The target is a bacterial CdiA-CT RNase A domain-containing protein from Actinomycetes, and the binder is an antibody Fv.

Target sequence: MLAGKTPVLVHNSNCNLAQHEAAGGHAIARLVGKTDAELAARNIRYSSTFTDLAAAERATGGNLAANQGQVSQWLSGNGRRLVINGPMSAADGRVYERATQSILSPSGVTTVLQRNPSMPNGYHIVTSYPSP

Starting antibody: VH: DVQLQESGPSLVKPSQTLSLTCSVTGDSISNSVWSWIRKFPGNRLEYMGYVYGSDAEYYNPSLKSRISITRDTSKNQYYLDLNSVTTEDTATYYCANHRGRYWGQGTLVTVSA VL: DIVLTQSPATLSVTPGNSVSLSCRASQSVSKNLHWYQQKSHESPRLLIKYASILESGIPSRFSGSGSGTDFTLSINSVETEDFGMYFCQQNYDQPYTFGGGTKLEIK

Computed backbone of the complex, before any changes:
Amino acid sequence: MLAGKTPVLVHNSNCNLAQHEAAGGHAIARLVGKTDAELAARNIRYSSTFTDLAAAERATGGNLAANQGQVSQWLSGNGRRLVINGPMSAADGRVYERATQSILSPSGVTTVLQRNPSMPNGYHIVTSYPSP
Amino acid sequence: DVQLQESGPSLVKPSQTLSLTCSVTGDSISNSVWSWIRKFPGNRLEYMGYVYGSDAEYYNPSLKSRISITRDTSKNQYYLDLNSVTTEDTATYYCANHRGRYWGQGTLVTVSA
Amino acid sequence: DIVLTQSPATLSVTPGNSVSLSCRASQSVSKNLHWYQQKSHESPRLLIKYASILESGIPSRFSGSGSGTDFTLSINSVETEDFGMYFCQQNYDQPYTFGGGTKLEIK
């Protein structure tokens, strides 16, 4: 399916985060549209958020596409979870650093997949988050 | 400031299990991905595997039958066990976060009779 | 396995000059190529992530470029502290692999 100036209206990476959330994921609830106060309230060294759901799906979809080889290899095996990393646009999220109380631009996205035979692609996204 | 430190024996006999500990300070290990990497004599680096959650999510296939990476969140430590070692397992072993920002100092483990 | 071939194996340079180090992958790794520096008796130090993104705290004289199979680490105006080993690393496909390294040494 193709749309706009590139074929990105429907991306076959299957990055509909609501569908993955329904299957047991937590990316939307924990990592989308969080305020600076919400990030600071997490008592961890780095907390992060995507700016909105569209940004989360763009970054996560890009990560899946950039790593489709290792996702396919993993699906042909028997491991329960896979962690993949890829670059993302700095505009799509932000990272709070507790030690300095400052906001950093993300350079990457970390996405955790879990094998799930009931999902169309054989997995669901457990979580996905901007990383510094 | 996040710091990682390897600990364990510096000498292991062939056929035994090499067991190392990575102690992490400055952040919790519970929500992150943690790795083991080794450097052989001659400057060859090998990515050994990583852990996320309760079980290891990835082991290098060359080590798959011999390697185990585990963690203990109450101690904020994670571990490497490498079974049935040979002299070819002599290397400097590093713990590192998955992203590669933080590394331990490294520990040389020699495997010899 | 994806083989990363670094060239040259050794690069001799006079401080103040600029250099480029090559990493060539046996198949595409997209942008999932990272550069590390390692000096004698030290741990690896991440310099460049995702081919071209400078890690926080790394001097701006370091830069990276490339995508797919051909990648370059550039050091503008080499300083004496820059001598040591440089490794590329891919995490695009399992097993994750490192290149064989380039030794940067004083000319």

The site centres on target strands carrying V83, N85, G86 and S107. On one side lies a helix with A66, N67 and Q70, and on the other lie R45, Y46 and the terminal P132. Numbering runs sequentially along each chain, and antibody residues are always marked heavy or light. All structures and binding outcomes here are computed, and none has been checked by experiment. Each variant is compared with the parent sequence, the best design up to that point.

What happens when heavy R99H and heavy Y102M are made together in CDR-H3? Predicted affinity rises, and the variant becomes the parent sequence. The histidine still rests against target P132, though without the arginine's hydrogen bond to its backbone. The methionine lies against target R45, and heavy R101 takes over the tyrosine's hydrogen bond to target Y46. Removing positive charge near R45 may help, but neither change can be credited alone.

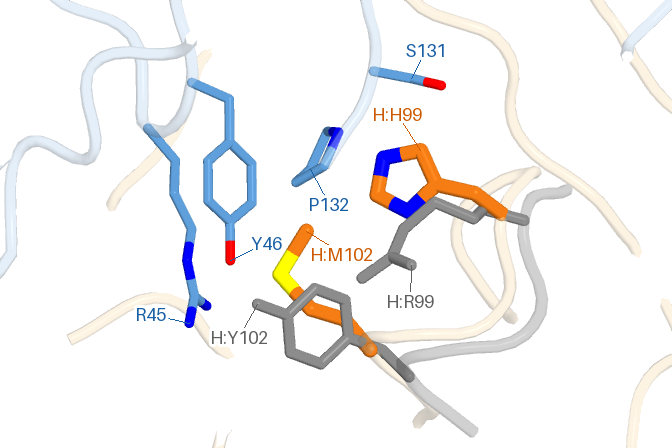
Heavy R99H and Y102M near target R45, Y46 and P132, with old side chains gray, new ones orange and target residues blue. The close-ups each come from a single predicted structure, whose polar contacts are dashed; the description keeps to bonds found in a majority of the models.

How does heavy Y52W, in CDR-H2, fare? It is predicted to bind worse and is dropped. The tyrosine touches target V112, while tryptophan also reaches R81 and V83. The contacts do not explain the loss, though the larger ring may fit awkwardly against these strands.

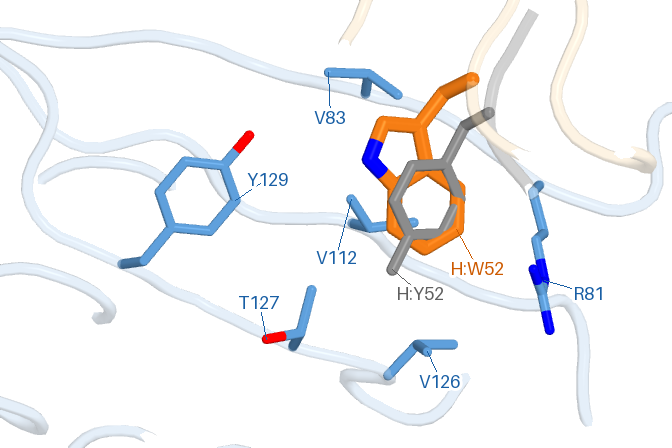
Heavy Y52W with target R81, V83 and V112.

What does light Y92K do in CDR-L3? Predicted binding is improved, and the change is carried forward. Lysine keeps the main-chain hydrogen bond to target Q70 and adds one to the backbone of A66. Nearby, light N91 and light Y96 gain hydrogen bonds to target N85. A flexible hydrogen-bond donor seems to suit this helix and may let the loop settle more closely.

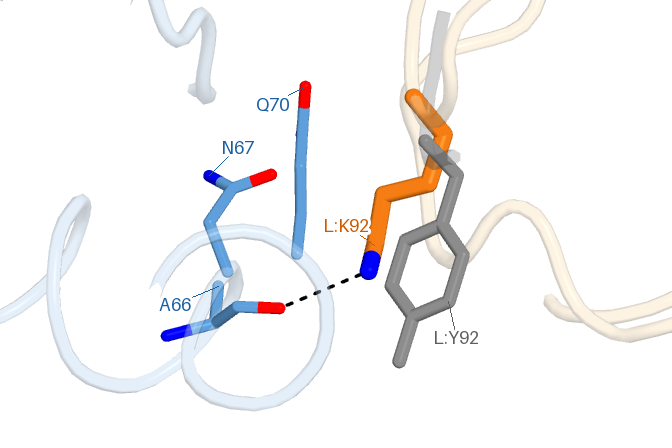
Light Y92K beside target A66, N67 and Q70.

And heavy H98W, in CDR-H3? Predicted affinity falls, so histidine stays. It hydrogen-bonds to target N85 and touches V83, whereas tryptophan trades both for contact with T110. Light N91 also loses its hydrogen bond to N85. The bulkier ring probably disturbs the polar contacts around that target asparagine.

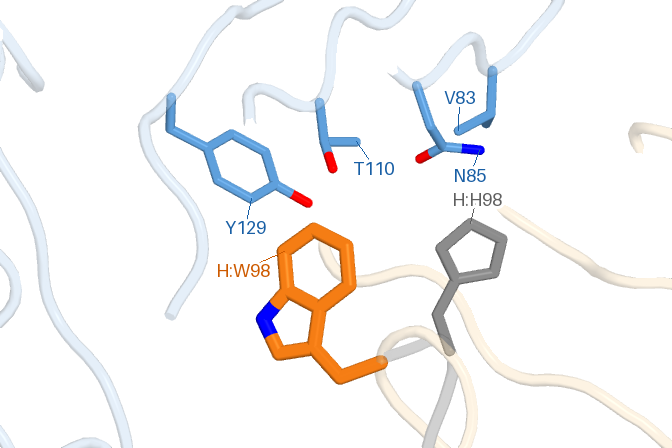
Heavy H98W among target V83, N85, T110 and Y129.

What follows from heavy G53D in CDR-H2? The change is predicted to be neutral and is not kept. Glycine has no lasting contact with the target, and aspartate forms a salt bridge with R81. An exposed ion pair may only repay the cost of shedding water and restricting the loop.

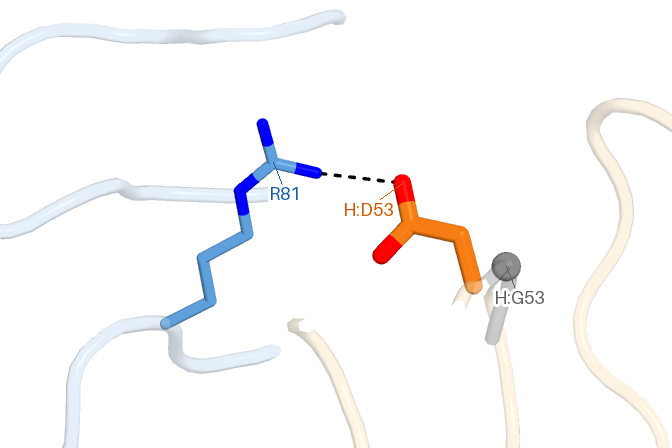
Heavy G53D and target R81.

What about light D93W, in CDR-L3? Predicted affinity increases, and this variant is the new parent sequence. Aspartate only grazes target Q70, but tryptophan lies across G69 and Q70. Glycine leaves an open patch on a helix, which a broad, flat ring is plausibly well suited to cover.

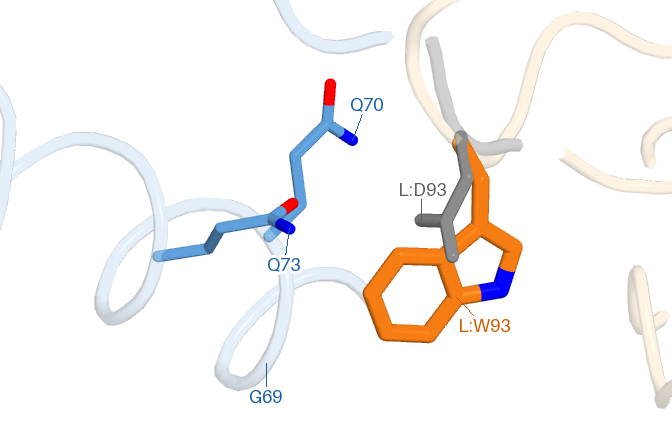
Light D93W with target G69, Q70 and Q73.

How does the same loop respond to light N91S? Predicted affinity falls sharply, and the variant is discarded. Asparagine nestles against target N85 and hydrogen-bonds to it through its own main chain, while serine merely brushes N67 and Q70. Contacts shift in the heavy chain too, with heavy H99 no longer resting on target Y46 and P132. The asparagine side chain likely helps seat the whole interface.

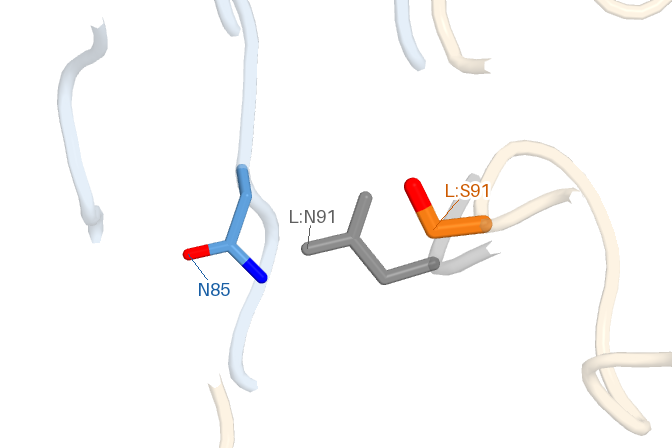
Light N91S next to target N85.

What is the effect of heavy R101D in CDR-H3? It is predicted to be beneficial and joins the parent sequence. Arginine lies against target Y46 and P132. Aspartate keeps the Y46 contact, adds a hydrogen bond to it, and forms a salt bridge with R45. The likely reason is that an acid complements the target's arginine, where another positive charge would be repelled.

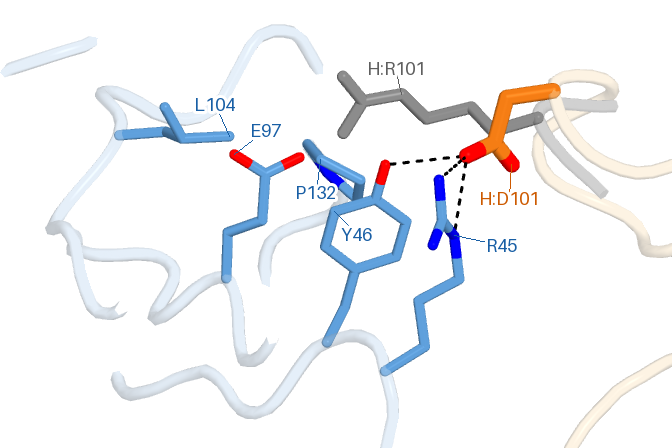
Heavy R101D with target R45, Y46 and P132.

What if heavy Y52W is combined with heavy D55S in CDR-H2? Predicted binding is greatly reduced, and both changes are left behind. In the parent sequence, the tyrosine touches target V112 and the aspartate forms a salt bridge with R80. The variant cannot be placed reliably on the target, so its contacts are unknown. Losing the salt bridge may compound the earlier penalty for tryptophan, but heavy D55S is never tested alone.

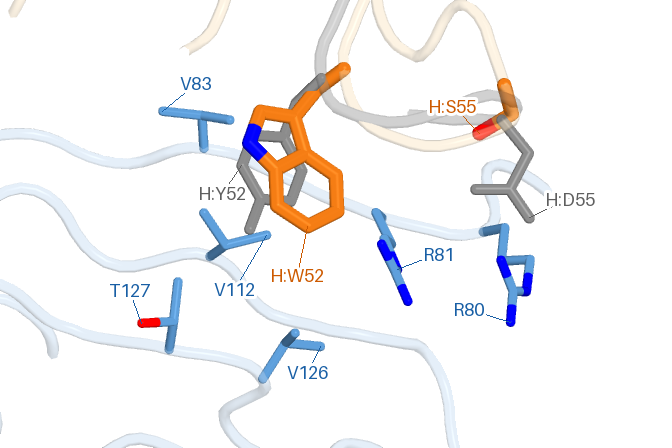
Heavy Y52W and D55S, laid onto the parent sequence's pose, near target R80, R81, V83 and V112.

Where does light Q94E, in CDR-L3, lead? Predicted binding is essentially unchanged, and glutamine is retained. It contacts target Q70 and hydrogen-bonds to the backbone of V83, while glutamate only skims L82 and V83. Glutamate cannot donate that hydrogen bond, yet the loss hardly registers, suggesting that these contacts contribute little.

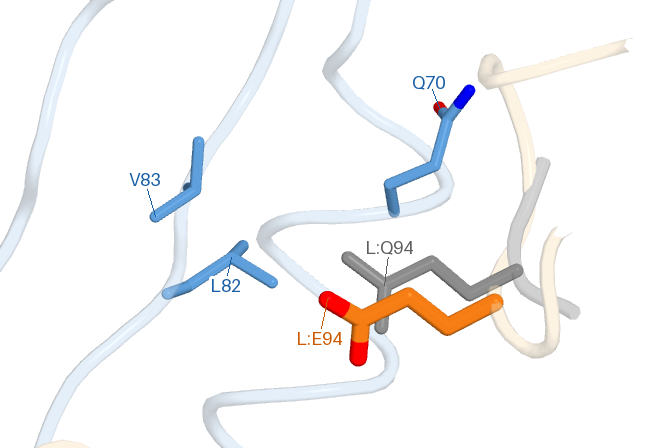
Light Q94E with target Q70, L82 and V83.

And what of heavy Y50L in CDR-H2? It is predicted to bind about as well, so the parent sequence stands. Leucine preserves the tyrosine's nonpolar contact with target V83 but gives up the hydrogen bond to its backbone. Covering the valine may be enough, although a new hydrogen bond from heavy N31 to target R30 could offset a loss.

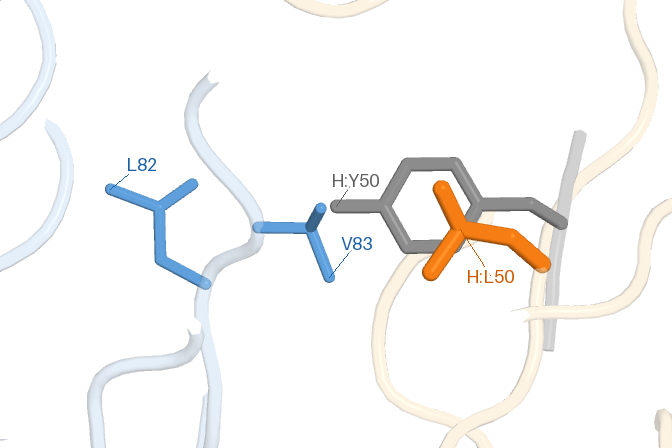
Heavy Y50L beside target L82 and V83.

What does light N32K bring to CDR-L1? Predicted affinity decreases steeply, and the change is rejected. Lysine keeps the asparagine's hydrogen bond to the backbone of target N85 and adds one to N67. Elsewhere, however, light Y50 loses its bond to target G86, and heavy D101 no longer lies against Y46. The longer, charged side chain may gain local contacts by displacing others.

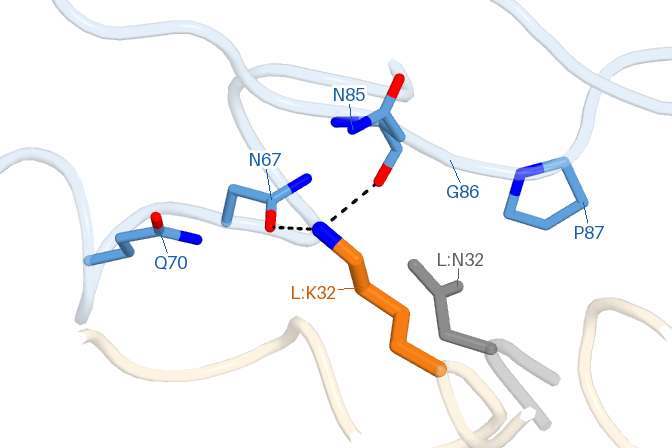
Light N32K with target N67, N85 and G86.

How do heavy V33I, in CDR-H1, and light Q94E behave together? The pair is predicted to be neutral, and neither is adopted. Isoleucine touches target V83 just as valine does, and glutamate again makes only glancing contacts. Since light Q94E is neutral alone, heavy position 33 appears to accept an extra carbon without benefiting from it.

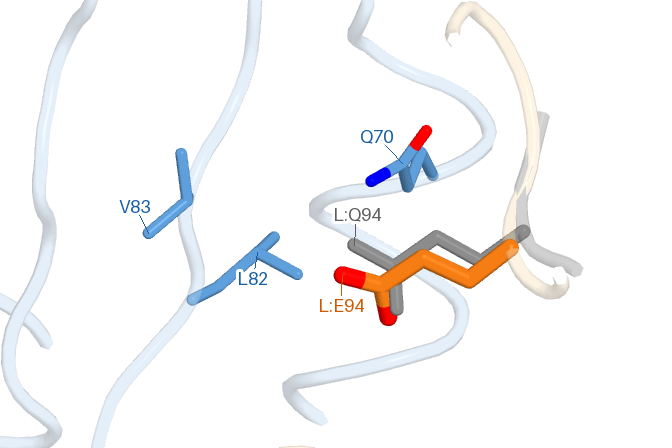
Light Q94E near target Q70, L82 and V83.

What comes of pairing light N32D with light K92M? The combination is predicted to be strongly deleterious and is not kept. Aspartate loses the hydrogen bond to the backbone of target N85. Methionine touches A66, but the lysine's hydrogen bonds to A66 and Q70 are gone. Both changes remove side-chain donors, which may matter, though their shares cannot be separated. Neither charged replacement at light position 32 has fared well.

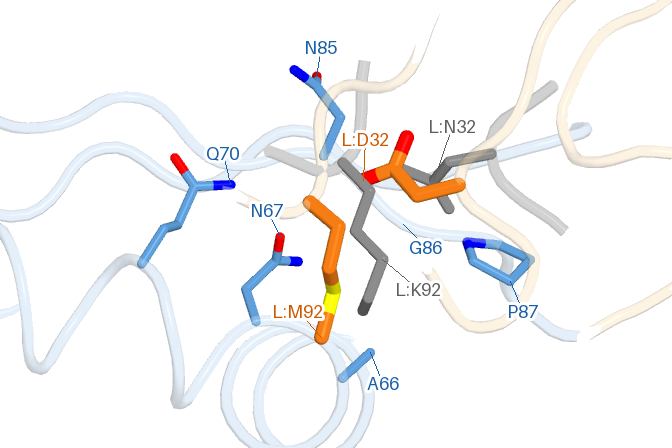
Light N32D and K92M with target A66, N67, Q70 and N85.

What happens with light Y50N in CDR-L2? This variant is predicted to bind far worse, so tyrosine remains. Its ring spreads over target G86, P87, S107 and G108, and it hydrogen-bonds to the G86 backbone. Asparagine bonds only to S107, and the distant salt bridge between heavy D55 and target R80 also disappears. This flat, glycine-rich patch seems to need aromatic cover.

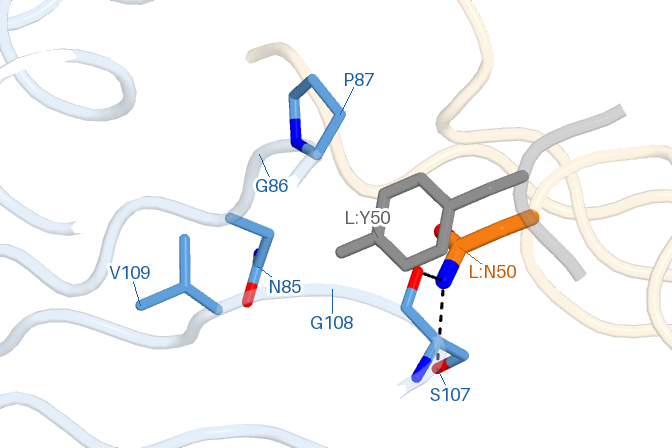
Light Y50N with target G86, P87, S107 and G108.

How does heavy D101N compare? Predicted affinity decreases, and aspartate is kept. Asparagine is nearly the same size and still hydrogen-bonds to target Y46, but it packs less closely there and loses the salt bridge with R45. This supports the inference that the negative charge itself matters.

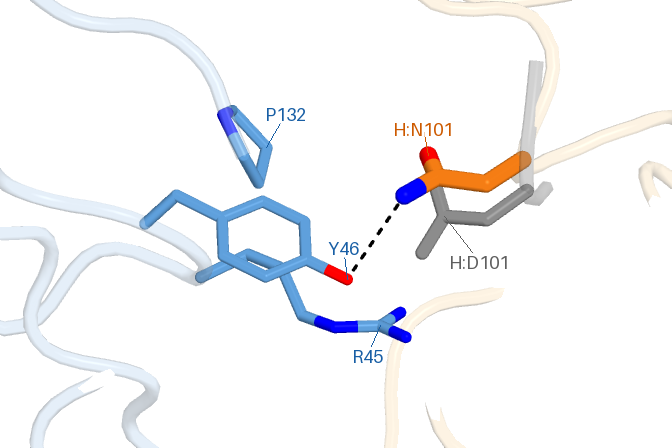
Heavy D101N with target R45, Y46 and P132.

And heavy Y52I together with heavy D101G? Predicted binding is reduced, leaving the parent sequence in place. Isoleucine keeps the tyrosine's contact with target V112 and adds V83, while glycine gives up the aspartate's hold on R45 and Y46. The missing acid could account for the decline, so the isoleucine's own effect is uncertain.

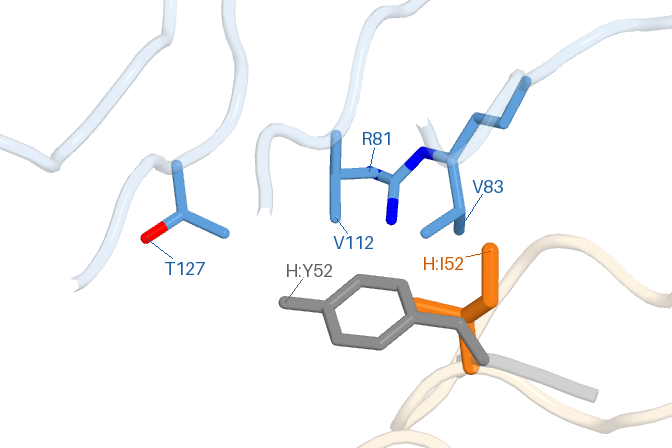
Heavy Y52I among target R81, V83, V112 and T127.

The best design overall carries heavy R99H, R101D and Y102M with light Y92K and D93W. It is predicted to bind far better than the starting antibody, and its interface is modelled with confidence.

Final antibody: VH: DVQLQESGPSLVKPSQTLSLTCSVTGDSISNSVWSWIRKFPGNRLEYMGYVYGSDAEYYNPSLKSRISITRDTSKNQYYLDLNSVTTEDTATYYCANHHGDMWGQGTLVTVSA VL: DIVLTQSPATLSVTPGNSVSLSCRASQSVSKNLHWYQQKSHESPRLLIKYASILESGIPSRFSGSGSGTDFTLSINSVETEDFGMYFCQQNKWQPYTFGGGTKLEIK

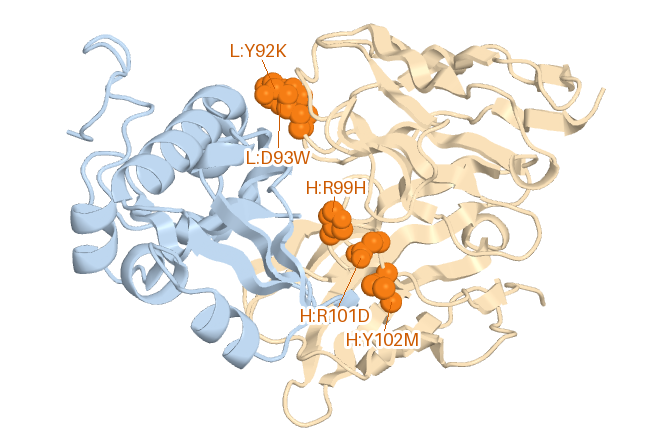
The final complex, with the target pale blue, the antibody pale orange and side chains that differ from the start as orange spheres.

What, then, does this target want from a binder? Around target N85, the predictions favor compact polar side chains: heavy H98, light N32 and light N91. They favor broad aromatic rings over the glycine patches, with light Y50 on target G86 and G108 and light W93 on G69. They also favor lysine at light position 92, donating a hydrogen bond to the A66 backbone, and aspartate at heavy position 101, facing target R45 and Y46. Heavy H99 and M102 are supported as a pair, and heavy D55, opposite target R80, is prudent to keep.

Heavy positions 33 and 50 appear to tolerate other nonpolar side chains against target V83, while acids at heavy 53 and light 94 bring no predicted gain. The predictions argue against tryptophan at heavy 52 or 98, charge at light 32, shrinking light 50 or 91, and removing the acid at heavy 101. An added contact is worth judging by what happens across the rest of the interface.